The target was a RimJ/RimL family protein N-acetyltransferase from Bacteroidota: MKSDNKLIQLRPLKHSDRTQLAKLANNKNIWDNLRDYIPYPYDENDADYFINLTLQEEPKQNFGITYNNELCGVIGVILQKDVYRKSGEIGYWIGEPYWGKGIATKAIELITTYGFNKLQLHRIYAGVFDYNTASIKVLEKNGFQPEGIFKNAIFKNEKLYDEHRFYKLNNQ

The starting binder was a 78-residue miniprotein: GFLSGEMTKEERERLESAAENAIVYFTRARNVDPPPLSDEELRGMVEEAYENASSMEEAKAILRELMEAYLREYYGVQ

Backbone model:
Amino acid sequence: MKSDNKLIQLRPLKHSDRTQLAKLANNKNIWDNLRDYIPYPYDENDADYFINLTLQEEPKQNFGITYNNELCGVIGVILQKDVYRKSGEIGYWIGEPYWGKGIATKAIELITTYGFNKLQLHRIYAGVFDYNTASIKVLEKNGFQPEGIFKNAIFKNEKLYDEHRFYKLNNQ
Amino acid sequence: GFLSGEMTKEERERLESAAENAIVYFTRARNVDPPPLSDEELRGMVEEAYENASSMEEAKAILRELMEAYLREYYGVQ
């Protein structure tokens, strides 16, 4: 079965996304793979706050991921500054009901193309908690390469973990 | 609890998390370092938000408005 099709798109978030976004994001299995500054439990106020911020981004950095027109996750490329101004850091999450459908792989392909072509970045990178093997596989499928392991860099759920760093260069 | 008017430890932690979330979003968008916010300043905002709210969602909304006002004044922006 083909997992890559026109059903997977990126679009700006909109106010009507608040309920679905909060419902999907309020999931410990997702939060365990995210930075602590993302709230948990996650409610509609958290969704409103994030959506409002993304509506004001210029250029757009954060997008909703849709599967068959249903909001199913969030992906972003965060522009770096100063000497890193040609780099972007990607981060994403997919709602648990939508796992196993190839959505993350396609979303990373789309955001990478956007970052290289529209934002004219030279480098895109991601940091992944060592136990998030699904995300590591998704990055590898997109041609990202490992560049480092930051030993004991992550303190999550009262334990230390390694951070794995991956990158992709703009060869255009 | 919001019914009792006595903030629980869990409620305080959730509000502090919302405050940190606001700092991260604000400072990233503007490429600035986080401000040197004291524990007392944070606690005061958390208590004010809690006292003026009847639910966690309302408390978070008030807290985020208080934090953004502080950040805009600290960095001199609109």
């Amino acid at each position: 079965m083909k997992s890559d099709n026109k059903l997977i798109q990126l679009r700006p978030l909109k106010h009507s996304d608040r309920t679905q976004l909060a419902k999907l994001a309020n999931n410990k299995n997702i939060w365990d793979n995210l930075r602590d500054y993302i709230p948990y439990p996650y409610d509609e106020n958290d969704a409103d706050y994030f959506i409002n911020l993304t509506l004001q981004e210029e250029p757009k950095q954060n997008f909703g991921i849709t599967y068959n027109n249903e909001l199913c996750g969030v992906i972003g490329v965060i522009l770096q500054k100063d000497v890193y101004r040609k780099s972007g850091e990607i981060g994403y999450w997919i709602g648990e009901p939508y796992w196993g459908k190839g959505i993350a792989t396609k979303a990373i392909e789309l955001i990478t193309t956007y970052g290289f072509n529209k934002l004219q970045l030279h480098r895109i990178y991601a940091g992944v908690f060592d136990y998030n093997t699904a995300s590591i596989k998704v990055l590898e499928k997109n041609g990202f390469q490992p560049e480092g392991i930051f030993k004991n860099a992550i303190f999550k759920n009262e334990k230390l973990y390694d951070e794995h760093r991956f990158y992709k260069l703009n060869n255009q | 609890g919001f019914l009792s008017g006595e903030m629980t430890k869990e409620e305080r932690e959730r509000l502090e998390s919302a405050a940190e979330n606001a700092i991260v979003y604000f400072t990233r968008a503007r490429n600035v370092d986080p401000p040197p916010l004291s524990d007392e300043e944070l606690r005061g905002m958390v208590e004010e938000a809690y006292e003026n709210a009847s639910s966690m969602e309302e408390a978070k909304a008030i807290l985020r408005e208080l934090m953004e006002a502080y950040l805009r004044e600290y960095y001199g922006v609109q």

Every structure and outcome here came from computation, and none was checked at the bench.

The site on the target combined a loop running from R35 to D43 with a helix carrying N45, D46, Y49, F50 and L53. From the binder's first helix, N21, A22, V24, Y25 and R28 met the largely aromatic surface around target Y37 and Y49. From its third helix, K60 and R64 faced an acidic patch formed by target D43 and D46, while E68 reached Y49. A binder loop touched target K81.

## Candidate 1: N21F

The first mutation, N21F, was predicted to be deleterious. The binder's asparagine had hydrogen-bonded to the backbone of target Y37. Phenylalanine gave up that bond and lay against target Y37, I38, P39, Y49 and F50, while binder Y25 and R28 lost some of their own packing. The added nonpolar surface apparently did not repay the lost bond and disturbed neighbours.

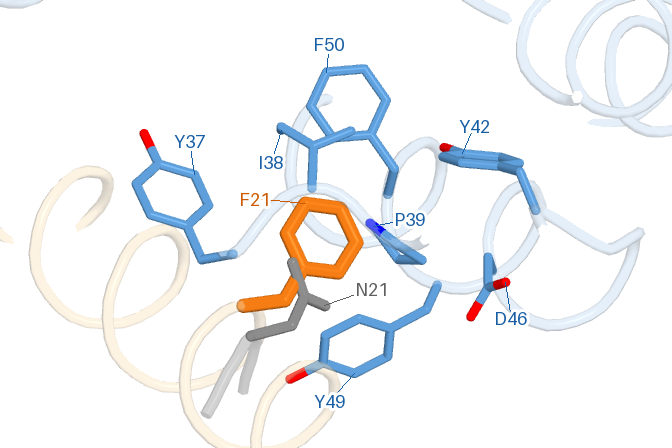
N21F is shown with the old side chain in gray, the new one in orange, and target residues including Y37, P39 and Y49 in blue. Throughout, dashed lines are the polar contacts of just the one model drawn; some don't hold up in repeat predictions, and the text doesn't count them.

## Candidate 2: E57Y, A61L and E68I

Together, E57Y, A61L and E68I were predicted to be strongly deleterious. On the binder's third helix, E57 had rested against target N45, A61 had grazed it, and E68 had hydrogen-bonded to target Y49. The mutant could not be placed reliably on the target. Bulky, less polar groups may have suited this polar edge poorly, but no single mutation could be blamed.

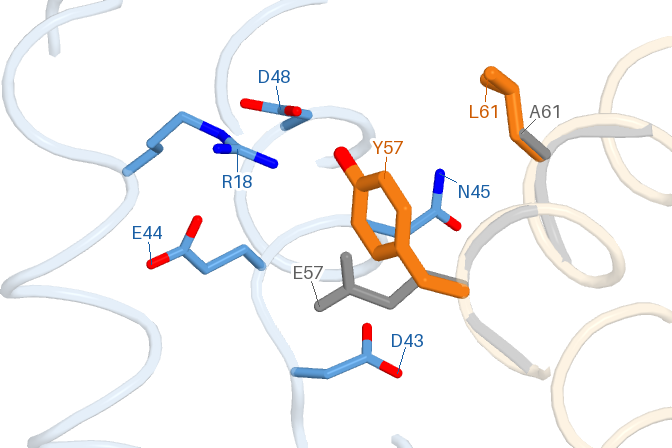
E57Y and A61L are overlaid on the earlier pose, near target D43, E44, N45 and D48.

## Candidate 3: A22M

A22M, in the first helix, came out as deleterious in the prediction. Methionine touched target Y49 just as alanine had, but binder E68 lost both its hydrogen bond and its packing with that tyrosine. A small residue at 22 probably left room for E68 to reach the ring.

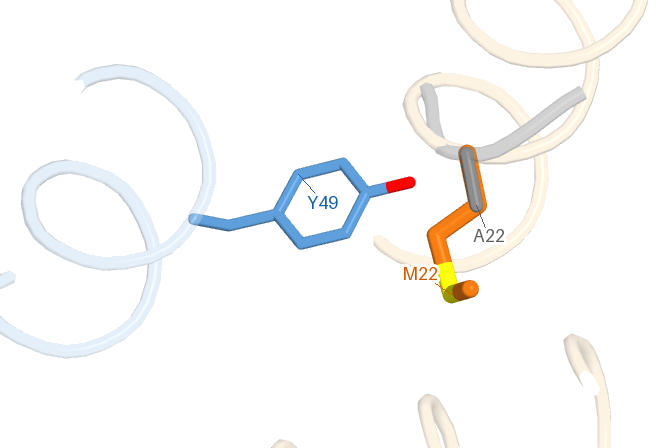
A22M is shown beside target Y49.

## Candidate 4: K60H

The prediction for K60H was strongly deleterious. The binder's lysine had formed salt bridges with target D43 and D46, and with histidine no dependable binding arrangement emerged. Histidine is shorter and mostly uncharged at neutral pH, so it likely offered neither the reach nor the charge for this acidic patch.

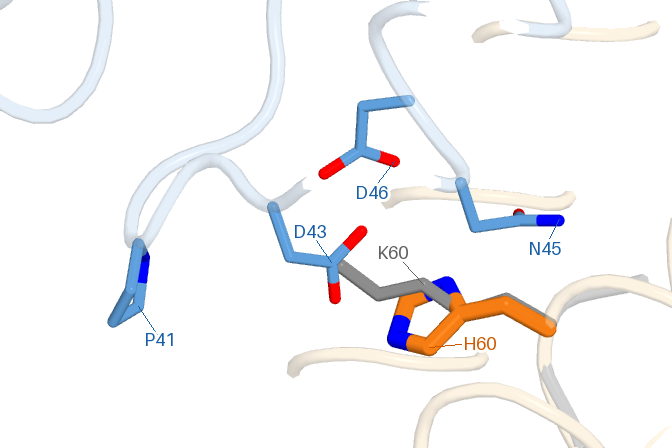
K60H is superimposed on the earlier pose, with target P41, D43, N45 and D46.

## Candidate 5: S17R

S17R was predicted to be beneficial. Serine, on the binder's first helix, had only brushed target D36 and P39. Arginine stretched far enough to lie against target W31 and hydrogen-bond to the backbone of Y40. Elsewhere, binder D33 gained a salt bridge with target K81, while binder R14 lost its bridge with target D43. The gain plausibly came from giving a nearly idle position both packing and a polar anchor. This candidate replaced the starting design as the current lead.

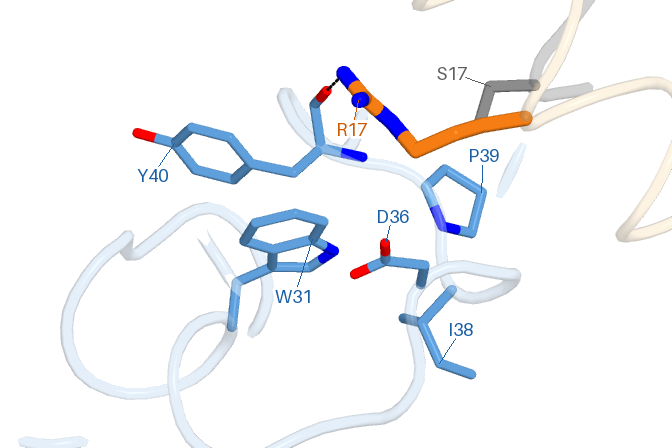
S17R appears among target W31, D36, P39 and Y40.

## Candidate 6: Y25V, R28H and E68W

Adding Y25V, R28H and E68W to the current lead was predicted to be deleterious. Valine kept the contacts with target Y49, F50 and L53. Histidine still touched target I78 and gained a backbone hydrogen bond with target Q61, but lost arginine's bond to Y37. Tryptophan lay against target L53 instead of bonding to Y49. Losing the hydrogen bonds to these target tyrosines may have mattered, although the three effects could not be separated.

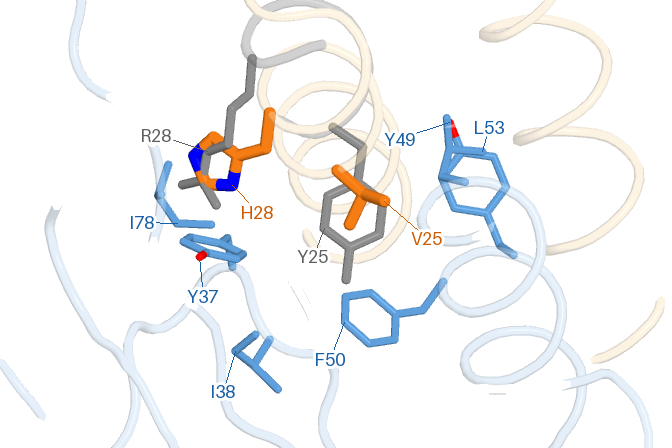
Y25V and R28H are shown with target Y37, Y49, F50, L53 and I78.

## Candidate 7: Y25F, D33E and R64M

A strongly deleterious effect was predicted for Y25F, D33E and R64M combined. In the current lead, Y25 lay against target Y49, F50 and L53, D33 paired with target K81, and R64 paired with target D46. The mutant had no trustworthy pose. Methionine could not have kept the salt bridge to D46, but either conservative-looking mutation might also have contributed.

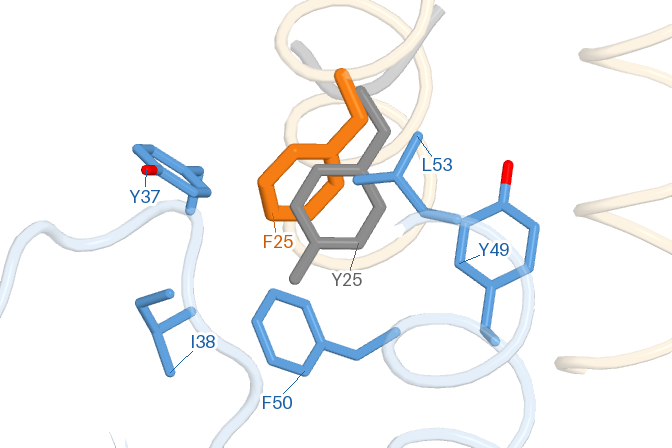
Y25F is laid onto the earlier pose, beside target Y37, Y49, F50 and L53.

## Candidate 8: K60Y

K60Y was predicted to be highly deleterious. It put a bulky, neutral ring where lysine had paired with target D43 and D46, and the binder's placement became uncertain. As with histidine, an aromatic side chain seemed a poor substitute for a flexible, positively charged one.

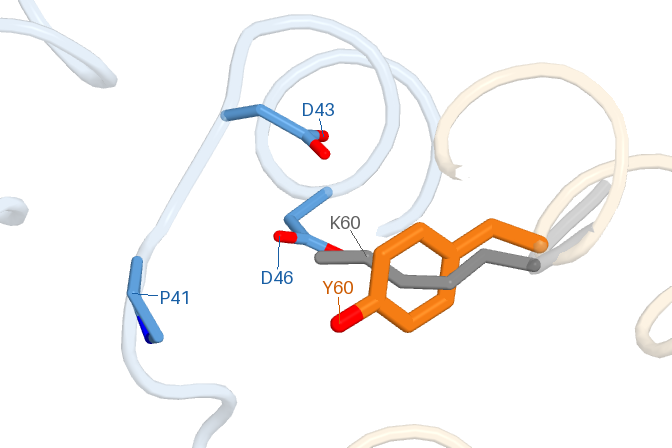
K60Y is overlaid on the earlier pose, near target P41, D43 and D46.

## Candidate 9: K60N

For K60N, the predicted effect was deleterious. Asparagine made no lasting contact with the target, so the salt bridges to D43 and D46 disappeared. Binder E57 gained a hydrogen bond to target N45, while binder N21 lost contact with target P39. The penalty was milder than with either ring, suggesting that losing the charge was costly and an awkward shape added to the cost.

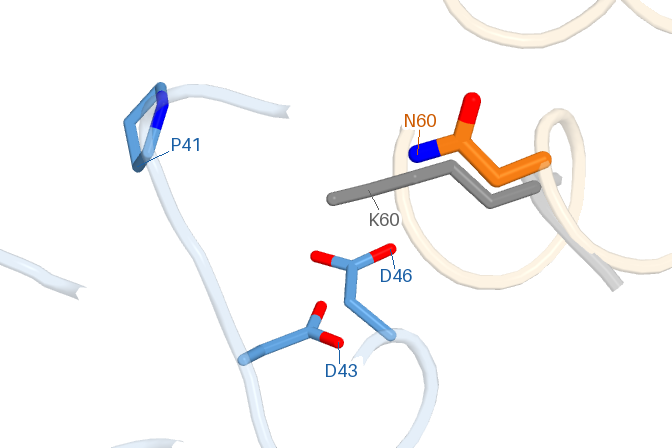
K60N is shown with target P41, D43 and D46.

## Candidate 10: Y25F

On its own, Y25F was predicted to be strongly deleterious. Phenylalanine lacks only tyrosine's hydroxyl, and it met the same target residues, Y49, F50 and L53, so the contacts did not explain the drop. The result did show that this mutation could have been enough to account for candidate 7. Yet valine also lacks the hydroxyl and had fared less badly within candidate 6, which argued against any simple explanation.

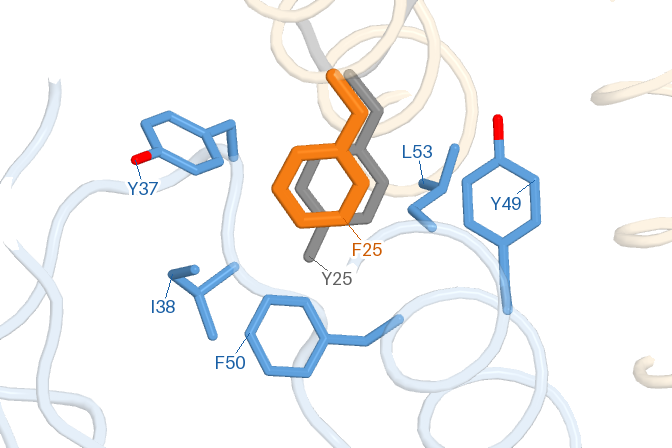
Y25F appears alongside target Y37, Y49, F50 and L53.

## Candidate 11: R28A, K60G and R64L

The combination of R28A, K60G and R64L was predicted to be severely deleterious. It removed the binder side chains that hydrogen-bonded to target Y37 and formed salt bridges with D43 and D46, and no reliable complex emerged. Glycine may also have weakened the third helix. The result fitted the earlier K60 mutations, but did not isolate the value of either arginine.

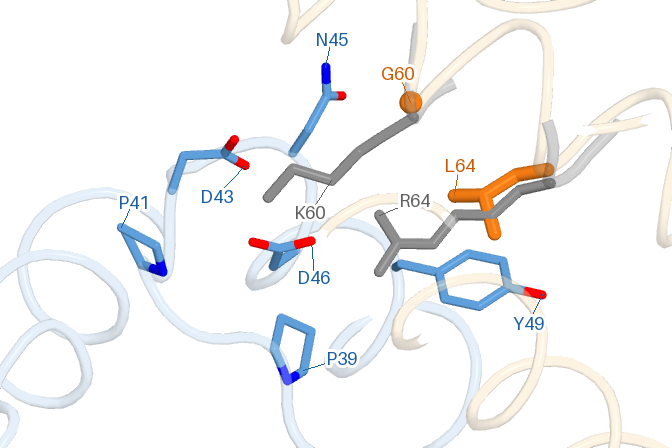
R64L and K60G are superimposed on the earlier pose, near target P41, D43, D46 and Y49.

## Candidate 12: R14Q, E20L and V32L

As a group, R14Q, E20L and V32L were predicted to be beneficial. In the first helix, glutamine preserved the contact with target P41, and leucine replaced glutamate against target Y37. In the binder's loop, V32 had only skimmed target K81, whereas L32 made a backbone hydrogen bond with it. Binder Y25 also regained contact with target Y37, and binder K60 added a hydrogen bond to the backbone of target P41.

A nonpolar leucine may have suited the Y37 ring better than a carboxylate, but the credit belonged to the set. All three mutations were carried forward with S17R as the current lead.

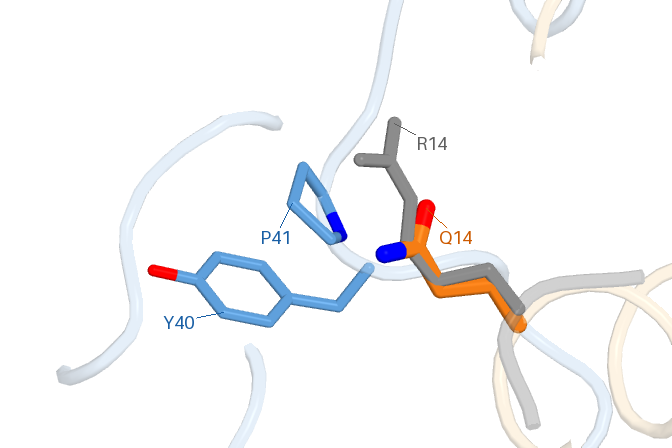
R14Q is shown next to target Y40 and P41.

## Candidate 13: N21S, L63I and E65A

Introducing N21S, L63I and E65A was predicted to be deleterious. Serine still touched target Y37, but lost asparagine's hydrogen bond to that backbone and its packing against P39 and Y49. Binder positions 63 and 65 had no persistent target contact before or after. Serine's shorter reach was thus the likeliest cause, though effects within the third helix remained possible.

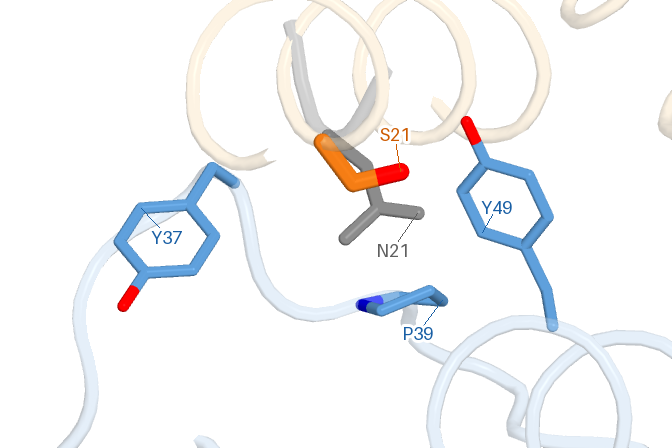
N21S appears with target Y37, P39 and Y49.

## Candidate 14: L37I

L37I was predicted to be neutral. Neither side chain at this binder loop position held a stable contact with the target, so exchanging similar hydrophobic residues presumably changed little. The current lead kept its leucine.

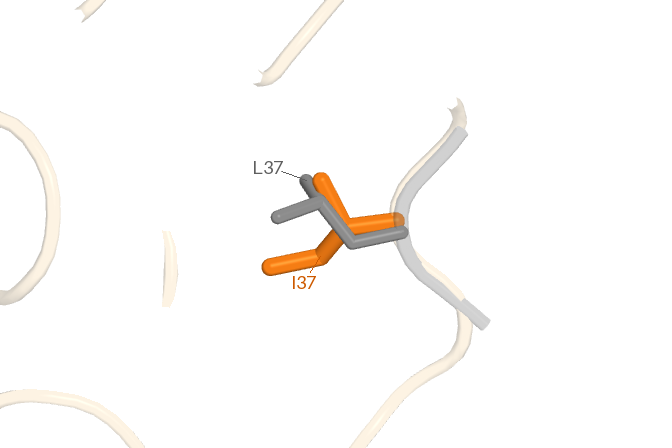
L37I is shown with no target residue near enough to be drawn.

## Candidate 15: N21S, E57Q and L63I

With N21S, E57Q and L63I, the predicted outcome was deleterious. Serine lost the backbone hydrogen bond and only grazed target Y37. Glutamine at 57 removed a negative charge near target D43 but kept little contact there, and position 63 again did not engage the target. Any relief of repulsion was apparently outweighed. Because N21S and L63I came together both times, neither could be blamed alone.

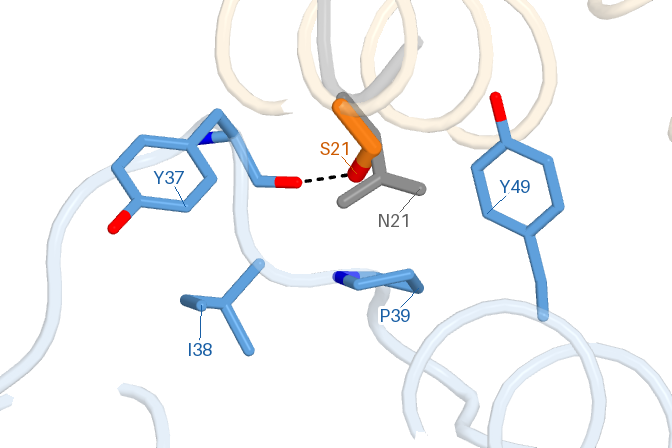
N21S is shown near target Y37, I38, P39 and Y49.

## The final design and what the target favored

Candidate 12 was the best overall. Its mutations, R14Q, S17R, E20L and V32L, were together predicted to be strongly beneficial relative to the start, and its interface was modelled with confidence.

Its sequence was: GFLSGEMTKEEREQLERAALNAIVYFTRARNLDPPPLSDEELRGMVEEAYENASSMEEAKAILRELMEAYLREYYGVQ

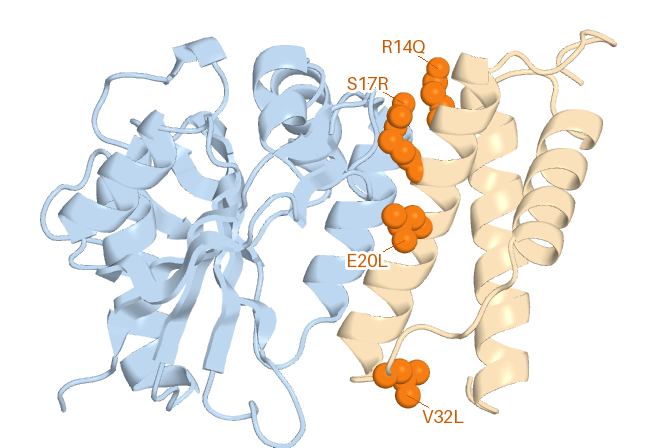
The final complex is shown with the target in pale blue, the binder in pale orange, and the side chains that differ from the start as orange spheres.

Along the binder's first helix, the predictions favored packing against the target's aromatic residues combined with hydrogen bonds to its loop backbone. That meant a long arginine at 17 reaching target W31 and Y40, asparagine at 21 bonding to the Y37 backbone, a small residue at 22, and tyrosine specifically at 25, against Y49, F50 and L53. Binder Q14, L20 and L32 were favored as a set, meeting target P41, Y37 and K81.

On the third helix, the clearest preference was for a positively charged lysine at 60, facing target D43 and D46. The best design also kept binder R28, R64 and E68 as polar partners for target Y37, D46 and Y49, though these were only ever mutated in combinations.

The predictions argued against neutral replacements at 60, extra bulk at 21 or 22, trading hydrogen bonds for hydrophobic surface, and treating phenylalanine as a safe substitute for the binder's Y25.